Sequential mutants of a nanobody against a bacterial four helix bundle protein

The target is a four helix bundle protein from bacteria, and the binder is a nanobody. Residues are numbered sequentially along each chain.

Target sequence: MQNNNSKEKIELKRRAYIYALDIINFIDSLDRKDFSIEIISKQLLRSATSIGANIIEAQAGSTKKDFTNFFSYALKSANESKFWLGLLRDSHKADGNKANQLLQETKELSNILGSSILTLKGKRKF

Starting binder, the first template: QVQLQESGGGLVQAGGSLRLSCAASEHTSSINIGGWFRQAPGKEREFVAAIRKLDGGTYYADSVKGRFTISRDNAKRTQYLQMSSLKPEDTAVYYCAARPLRIMSRNPEDYDYWGQGTQVTVSS

Modelled complex:
Amino acid sequence: MQNNNSKEKIELKRRAYIYALDIINFIDSLDRKDFSIEIISKQLLRSATSIGANIIEAQAGSTKKDFTNFFSYALKSANESKFWLGLLRDSHKADGNKANQLLQETKELSNILGSSILTLKGKRKF
Amino acid sequence: QVQLQESGGGLVQAGGSLRLSCAASEHTSSINIGGWFRQAPGKEREFVAAIRKLDGGTYYADSVKGRFTISRDNAKRTQYLQMSSLKPEDTAVYYCAARPLRIMSRNPEDYDYWGQGTQVTVSS
Repeated sequence: MQNNNSKEKIELKRRAYIYALDIINFIDSLDRKDFSIEIISKQLLRSATSIGANIIEAQAGSTKKDFTNFFSYALKSANESKFWLGLLRDSHKADGNKANQLLQETKELSNILGSSILTLKGKRKF
Repeated sequence: QVQLQESGGGLVQAGGSLRLSCAASEHTSSINIGGWFRQAPGKEREFVAAIRKLDGGTYYADSVKGRFTISRDNAKRTQYLQMSSLKPEDTAVYYCAARPLRIMSRNPEDYDYWGQGTQVTVSS
């Protein structure tokens, strides 16, 4: 029988990778001549791609403490990405429908990360 | 603009098989998921199946899992829904759909491009 934690880690990494590709396409669709778009999109790109990057770092055979720290960095990056996406949507500088779909996926990623961190810290059972 | 054209609908006996096809008018980077939805009389349009272009990942509604297979032929710009072990409750208008995001969605409002629909009728 496969370990549910191993399956969840593979699915989470793949999901974060797919999300990052859609973030790249979303940013590429924005008007880079707009000063606010230029600045906010750089921050969004950094924070959104950091979600997947930190999930990969957690899997590098580190201790439980290191694993938890990388997941915490990924969660922080997800929460930051929600803020940048919200600004682009609410300032009407991005397609609201696409921004909302990315926001929903960011929320789902952050929920998975938050639940995993609580489990790793012993506040929830496996 | 991408246009989708369904074909392959018709009348079939319960237990039978049918293959639906959906051809796209052009290749675009704006199509990353192809899907099938269906709508029976008096019901809301419901998700049936989807396939992601990037990795070939497939997704199915629980009601069709194991009986329907979605596939894609990139060279022909065509996606297929192979329906087997058909039941009268599969009777519906089937719609081909496509969306630009790679993130999966079962919500028809998240799909940007739609075909005209093709009737599938399964007689008991």

All structures and changes in binding described here come from a structure prediction model's scoring of the interface; none has been measured in the lab.

The first mutant combines L54F in CDR2 with R99L and D110P in CDR3. With these swaps, the binder is expected to bind much less tightly, and the template stays. In the template, L54 lies at the edge of the target's I18 and L21, R99 hydrogen-bonds to the target's Q101, and D110 packs against that same Q101. The mutant has no reliably predicted placement. R99L removes a polar partner for Q101, which may contribute, but the three swaps cannot be separated.

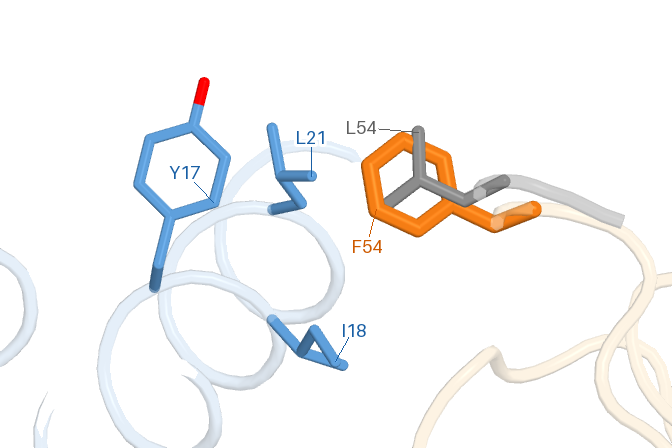
Close-up of L54F with the target's Y17, I18 and L21; the old side chain is gray, the new one orange and the target's residues blue. Each close-up shows one of several predicted models, with close polar atoms joined by dashes; the text goes by what most predictions agree on, which may be fewer bonds.

The next mutant carries R52W in CDR2 and P100W, R102W and D110N in CDR3. In this variant, the binder's predicted hold on the target is far weaker. The template's R52 packs on the target's I18, P100 grazes K98, and D110 lies against Q101. R102 does the most: it packs on L21 and D22, forms a salt bridge with D22, and hydrogen-bonds to D22 through its backbone. Tryptophan cannot replace that charge pairing, a likely part of the loss. The model finds no dependable pose.

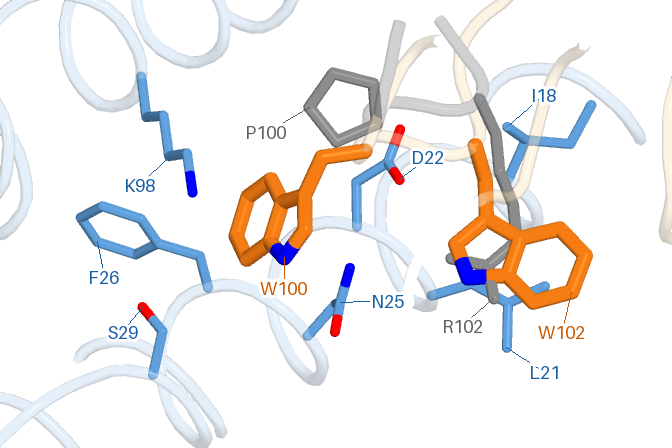
Close-up of R102W and P100W with the target's I18, L21, D22, N25, F26, S29 and K98.

The third mutant has D55Y and Y59G in CDR2, with L101A and R102V in CDR3. For this combination, predicted binding to the target is far lower. D55 forms a salt bridge with the target's R14 in the template, and L101 packs on D22 and Q101; Y59 has no steady target contact. D55Y and R102V each remove a charge that pairs with the target, while L101A leaves less side chain to pack. Together these losses plausibly explain why no trustworthy pose emerges.

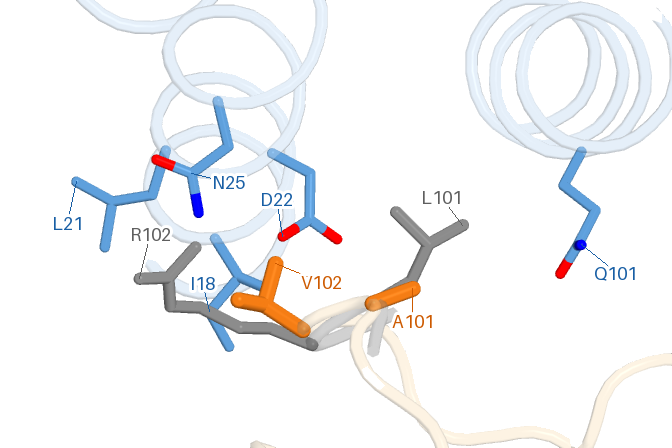
Close-up of R102V and L101A, laid onto the earlier design's pose, with the target's I18, L21, D22, N25 and Q101.

Another mutant joins Y59S in CDR2 to R99Q and I103V in CDR3. Carrying these swaps, the binder is predicted to be impaired in binding relative to the template, though the drop is not among the largest. Q99 only brushes the target's Q101, where R99 hydrogen-bonds. I103 packs on Y19, D22 and E105; the smaller V103 keeps its backbone hydrogen bond to D22 and its packing on E105 but loses the rest. New packing by P100 on K98, L101 on L102 and R102 on I18 does not appear to compensate.

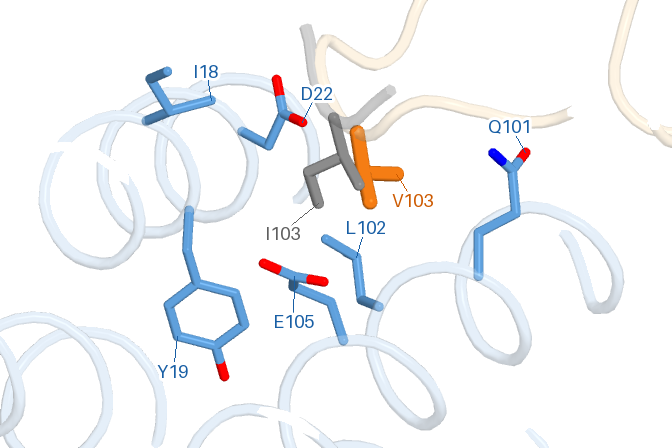
Close-up of I103V with the target's I18, Y19, D22, Q101, L102 and E105.

The following mutant changes G57A and Y59L in CDR2 and D110N in CDR3. With these swaps, the binder is expected to bind much less tightly. Neither G57 nor Y59 has a steady target contact in the template, and D110 only packs on the target's Q101. The model loses confidence in the placement, and the template's contacts do not explain so large a drop.

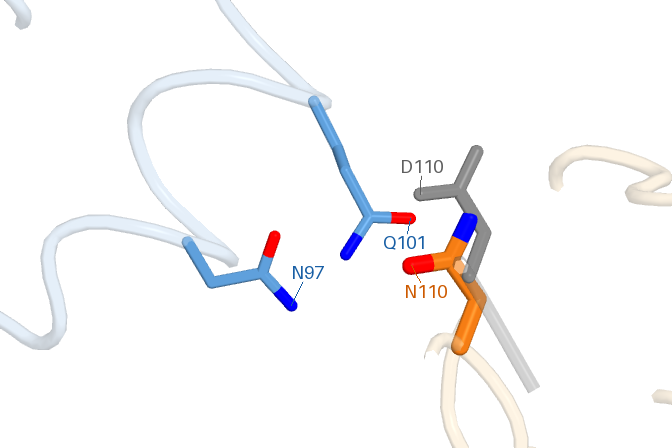
Close-up of D110N with the target's N97 and Q101.

Next come Y59K in CDR2 and L101Y and R102L in CDR3. In this variant, the binder's hold on the target is predicted to be weaker. The pose shifts: Y101 gives up Q101 and packs on the target's D22, N25, F26 and K98, while the binder's D112 gains a salt bridge with K98. L102 still packs on L21 and keeps the backbone hydrogen bond to D22, but the salt bridge to D22 is gone. The bulkier tyrosine may force the shift, at a net cost.

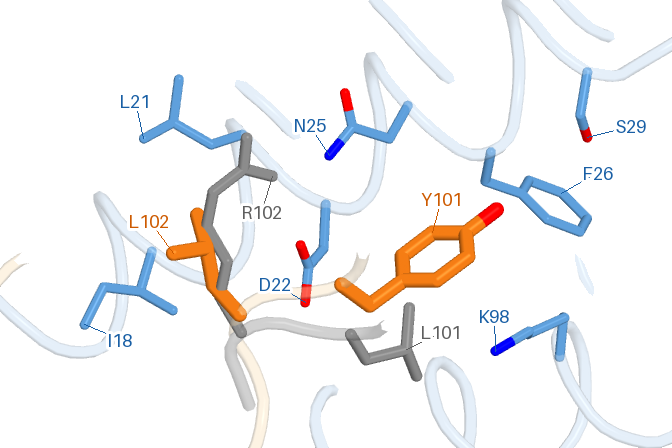
Close-up of L101Y and R102L with the target's I18, L21, D22, N25, F26, S29 and K98.

A further mutant pairs G57A in CDR2 with P100R, I103A and D110E in CDR3. For this set, predicted binding to the target is far lower, and no pose is dependable. I103A cuts back a side chain that packs on the target's Y19, D22 and E105. P100R also places a positive charge where the template's proline grazes K98, so repulsion is a possible factor.

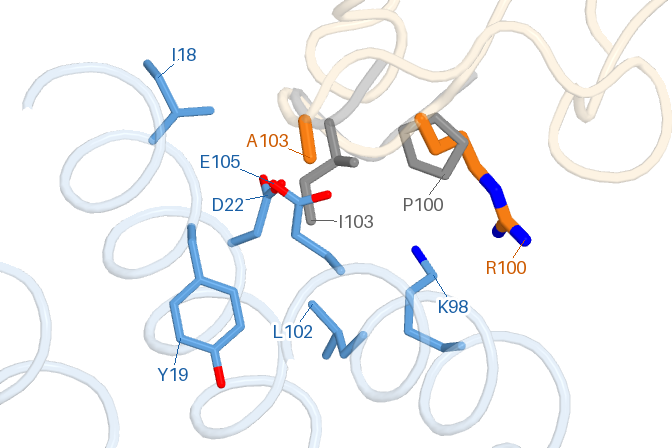
Close-up of I103A and P100R with the target's I18, Y19, D22, K98, L102 and E105.

The next mutant has G57S in CDR2 and L101M and D110H in CDR3. Carrying these swaps, the binder is predicted to be improved in binding over the template, and it becomes the new template. M101 keeps the contacts of L101 with the target's D22 and Q101 and adds L102, S57 just reaches R14, and H110 still packs on Q101. Methionine's long, flexible, nonpolar side chain probably suits this surface, though no variant isolates its effect.

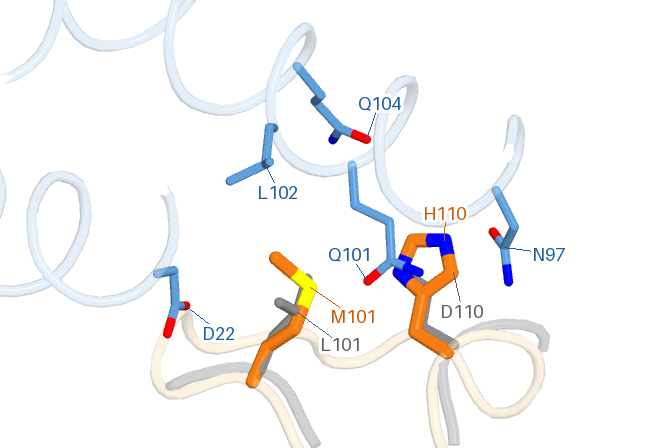
Close-up of L101M and D110H with the target's D22, N97, Q101, L102 and Q104.

On that template, L54P in CDR2 is combined with R99M and I103T in CDR3. With these swaps, the binder is expected to bind much less tightly, and again the model cannot place it with confidence. R99M removes the side chain that hydrogen-bonds to the target's Q101. I103T puts a smaller, more polar group where isoleucine packs on Y19, D22 and E105, a plausible loss of nonpolar contact.

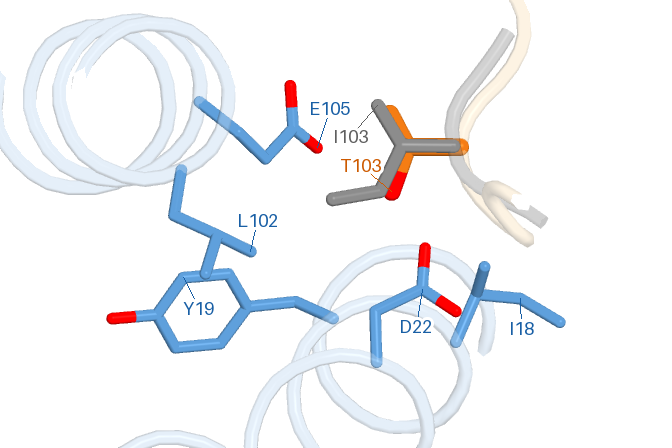
Close-up of I103T, laid onto the earlier design's pose, with the target's I18, Y19, D22, L102 and E105.

Another mutant carries L54W and D55Q in CDR2 with M101F in CDR3. In this variant, the binder's predicted hold on the target is weaker. F101 keeps the target's D22, Q101 and L102 and adds N25, F26 and K98; the binder's E109 and D112 also gain contacts, with N97 and K98. But neither W54 nor Q55 keeps a steady contact, R52 loses I18, and R102 no longer packs on D22. Losing the charge pair between D55 and R14 may outweigh the gains.

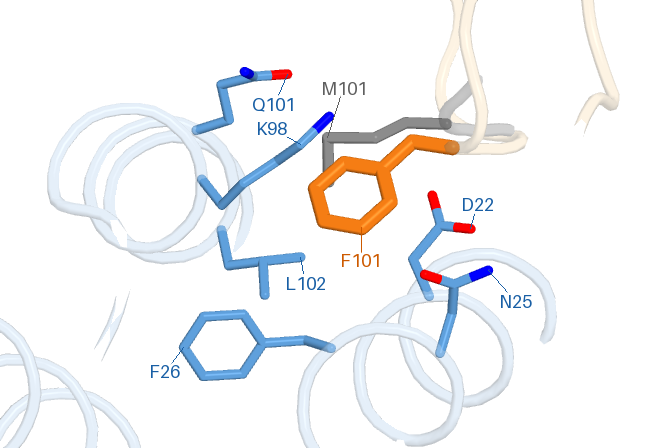
Close-up of M101F with the target's D22, N25, F26, K98, Q101 and L102.

The next set is L54I, D55T and S57N in CDR2 with H110A in CDR3. For this mutant, predicted binding to the target is far lower, with no settled pose. D55T discards the negative charge that pairs with the target's R14, and H110A shortens a side chain that packs on Q101. The first change is a likely contributor, but the swaps arrive together.

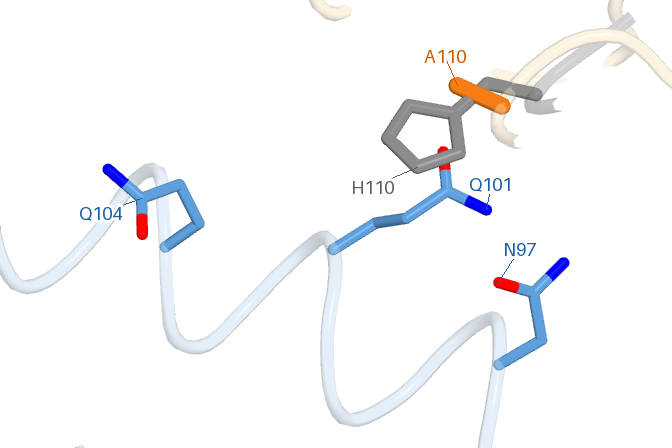
Close-up of H110A with the target's N97, Q101 and Q104.

Four CDR3 swaps follow: R102L, I103F, N107K and H110F. Carrying them, the binder is predicted to be improved in binding over the template, and all four are carried forward. L102 gives up the salt bridge with the target's D22 but keeps its packing on L21 and D22 and its backbone hydrogen bond. F103 trades Y19 and packing on D22 for Q101 and L102, keeping E105. F110 packs on Q104 as well as Q101, and K107 touches Q104. The broader aromatic contacts may repay the lost charge pair.

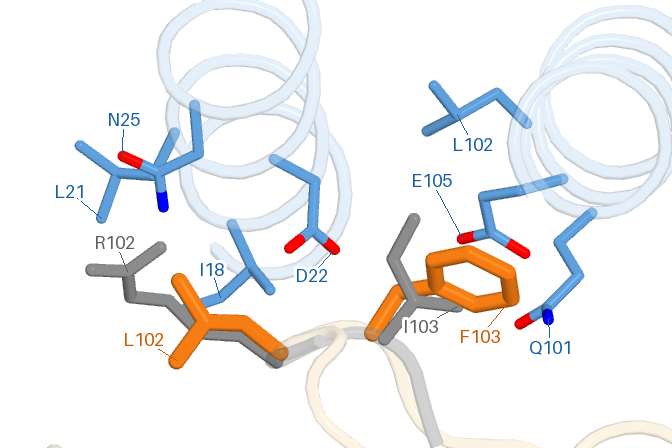
Close-up of I103F and R102L with the target's I18, L21, D22, N25, Q101, L102 and E105.

The following mutant changes R52S and D55G in CDR2 and L102M and D112E in CDR3. With these swaps, the binder is expected to bind much less tightly, and its placement is unreliable. R52S and D55G strip away the side chains that meet the target's I18 and R14. L102M is a milder, still nonpolar change, and D112 only skims N97 and Q101. The CDR2 losses are the likelier cause, though this is not isolated.

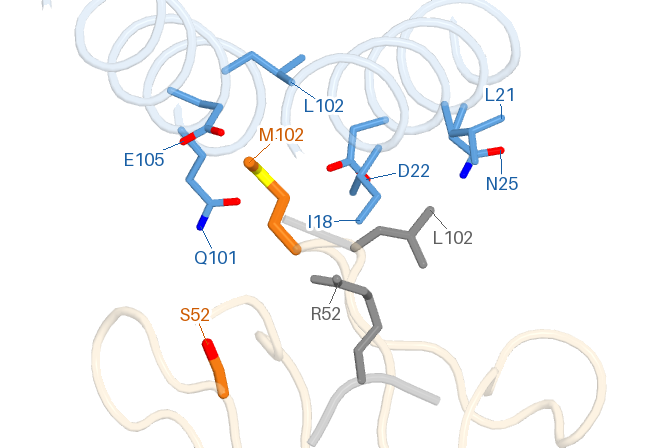
Close-up of L102M and R52S with the target's I18, L21, D22, N25, Q101, L102 and E105.

Next are D55E and S57K in CDR2 with F103I and F110Y in CDR3. In this variant, the binder's predicted hold on the target is far weaker. E55 keeps the negative charge but merely skims the target's R14, without the salt bridge, while K57 packs on R14, where like charges may repel. I103 regains Y19 and D22 but loses Q101 and L102, Y110 loses Q104, and M101 loses K98.

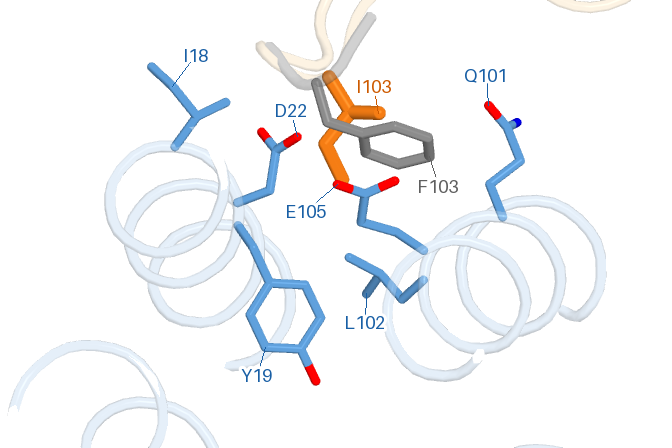
Close-up of F103I with the target's I18, Y19, D22, Q101, L102 and E105.

Another mutant brings N32K in CDR1 together with P100L and P108A in CDR3. For this set, predicted binding to the target is higher, and it becomes the template. The contacts hardly account for the gain: K32 just reaches the target's N25, and positions 100 and 108 have no steady target contact before or after.

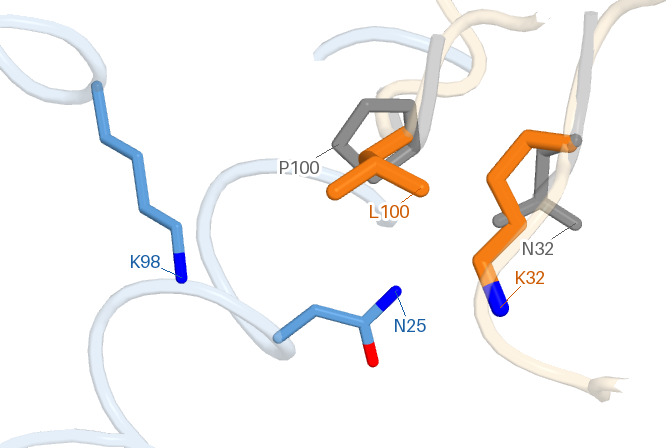
Close-up of N32K and P100L with the target's N25 and K98.

Three CDR3 swaps come next: R99Q, M101S and F110G. Carrying them, the binder is predicted to be severely impaired in binding relative to the template, and it adopts a different pose. Q99 and G110 have no steady target contact. S101 hydrogen-bonds to the target's D22 but gives up M101's packing on K98, Q101 and L102. Losing so much side chain probably leaves too little to hold the original pose.

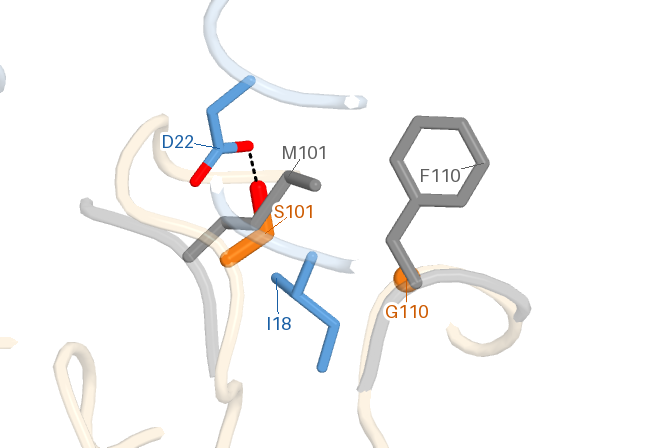
Close-up of M101S and F110G, with the old binder laid onto the new pose and the target's I18 and D22 drawn.

The next mutant has S57A in CDR2 with L102N, F103I and F110Y in CDR3. With these swaps, the binder is expected to bind less tightly. N102 adds a side-chain hydrogen bond to the target's D22 but no longer packs on L21, where a polar group is probably a poorer match. I103 again exchanges Q101 and L102 for Y19 and D22, and Y110 again loses Q104.

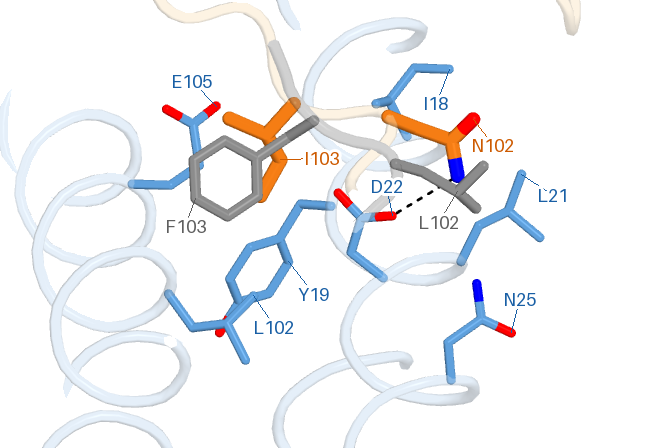
Close-up of F103I and L102N with the target's I18, Y19, L21, D22, N25, L102 and E105.

The last mutant carries D55Y and S57L in CDR2 and F103L in CDR3. In this variant, the binder's predicted hold on the target is far weaker, so the template stands. Y55 packs on the target's R14 and I18 but cannot form the salt bridge, a likely cost. L103 keeps E105 and the backbone hydrogen bond to D22, yet loses Q101 and L102, and F110 loses Q104.

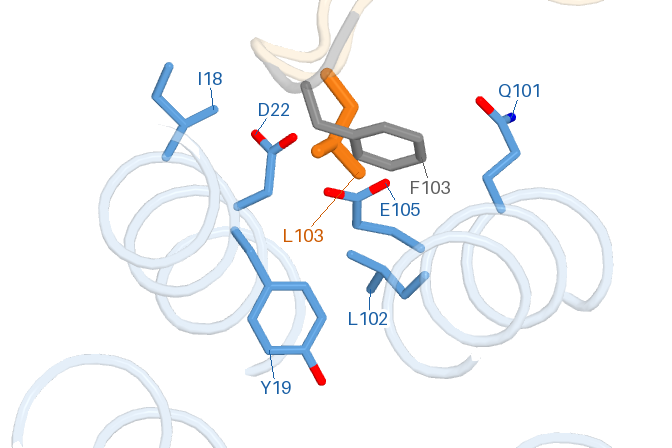
Close-up of F103L with the target's I18, Y19, D22, Q101, L102 and E105.

The overall best is therefore the mutant that added N32K, P100L and P108A, on top of G57S, L101M, R102L, I103F, N107K and D110F (reached by way of H110). Its binding is predicted to be far stronger than that of the starting binder, and its modelled interface is confident.

Final binder: QVQLQESGGGLVQAGGSLRLSCAASEHTSSIKIGGWFRQAPGKEREFVAAIRKLDGSTYYADSVKGRFTISRDNAKRTQYLQMSSLKPEDTAVYYCAARLMLFMSRKAEFYDYWGQGTQVTVSS

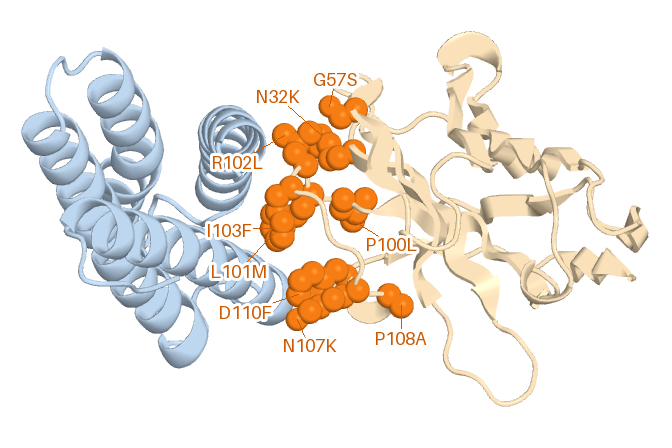
The whole final complex, target pale blue and binder pale orange, with the side chains that differ from the start as orange spheres.

The predictions favor a binder that meets this target mostly through CDR3, with CDR2 in support. At position 55 they favor aspartate, which pairs with the target's R14; every mutant that replaces it loses, even with glutamate, though always alongside other swaps. R52, packing on I18, and R99, hydrogen-bonding to Q101, are likewise never replaced without a predicted loss.

In CDR3, position 101 favors a flexible nonpolar side chain: methionine appears in a gain, while alanine, serine and the bulky aromatics appear only in losses. Position 102 accepts leucine against L21 and D22, but leucine also occurs in a losing mutant, so its value depends on its neighbors. Position 103 favors phenylalanine, which reaches Q101, L102 and E105; smaller replacements all come with losses. Position 110 favors phenylalanine over Q101 and Q104, and tyrosine, glycine and alanine fare worse in their combinations. K107 hydrogen-bonds to Q104 in the final model.

What the predictions advise against is giving up the charge pair with R14, adding positive charge beside R14 or K98, and trimming the CDR3 side chains that cover the helices. Because every mutant combines several swaps, these remain tendencies, not proven effects of single residues.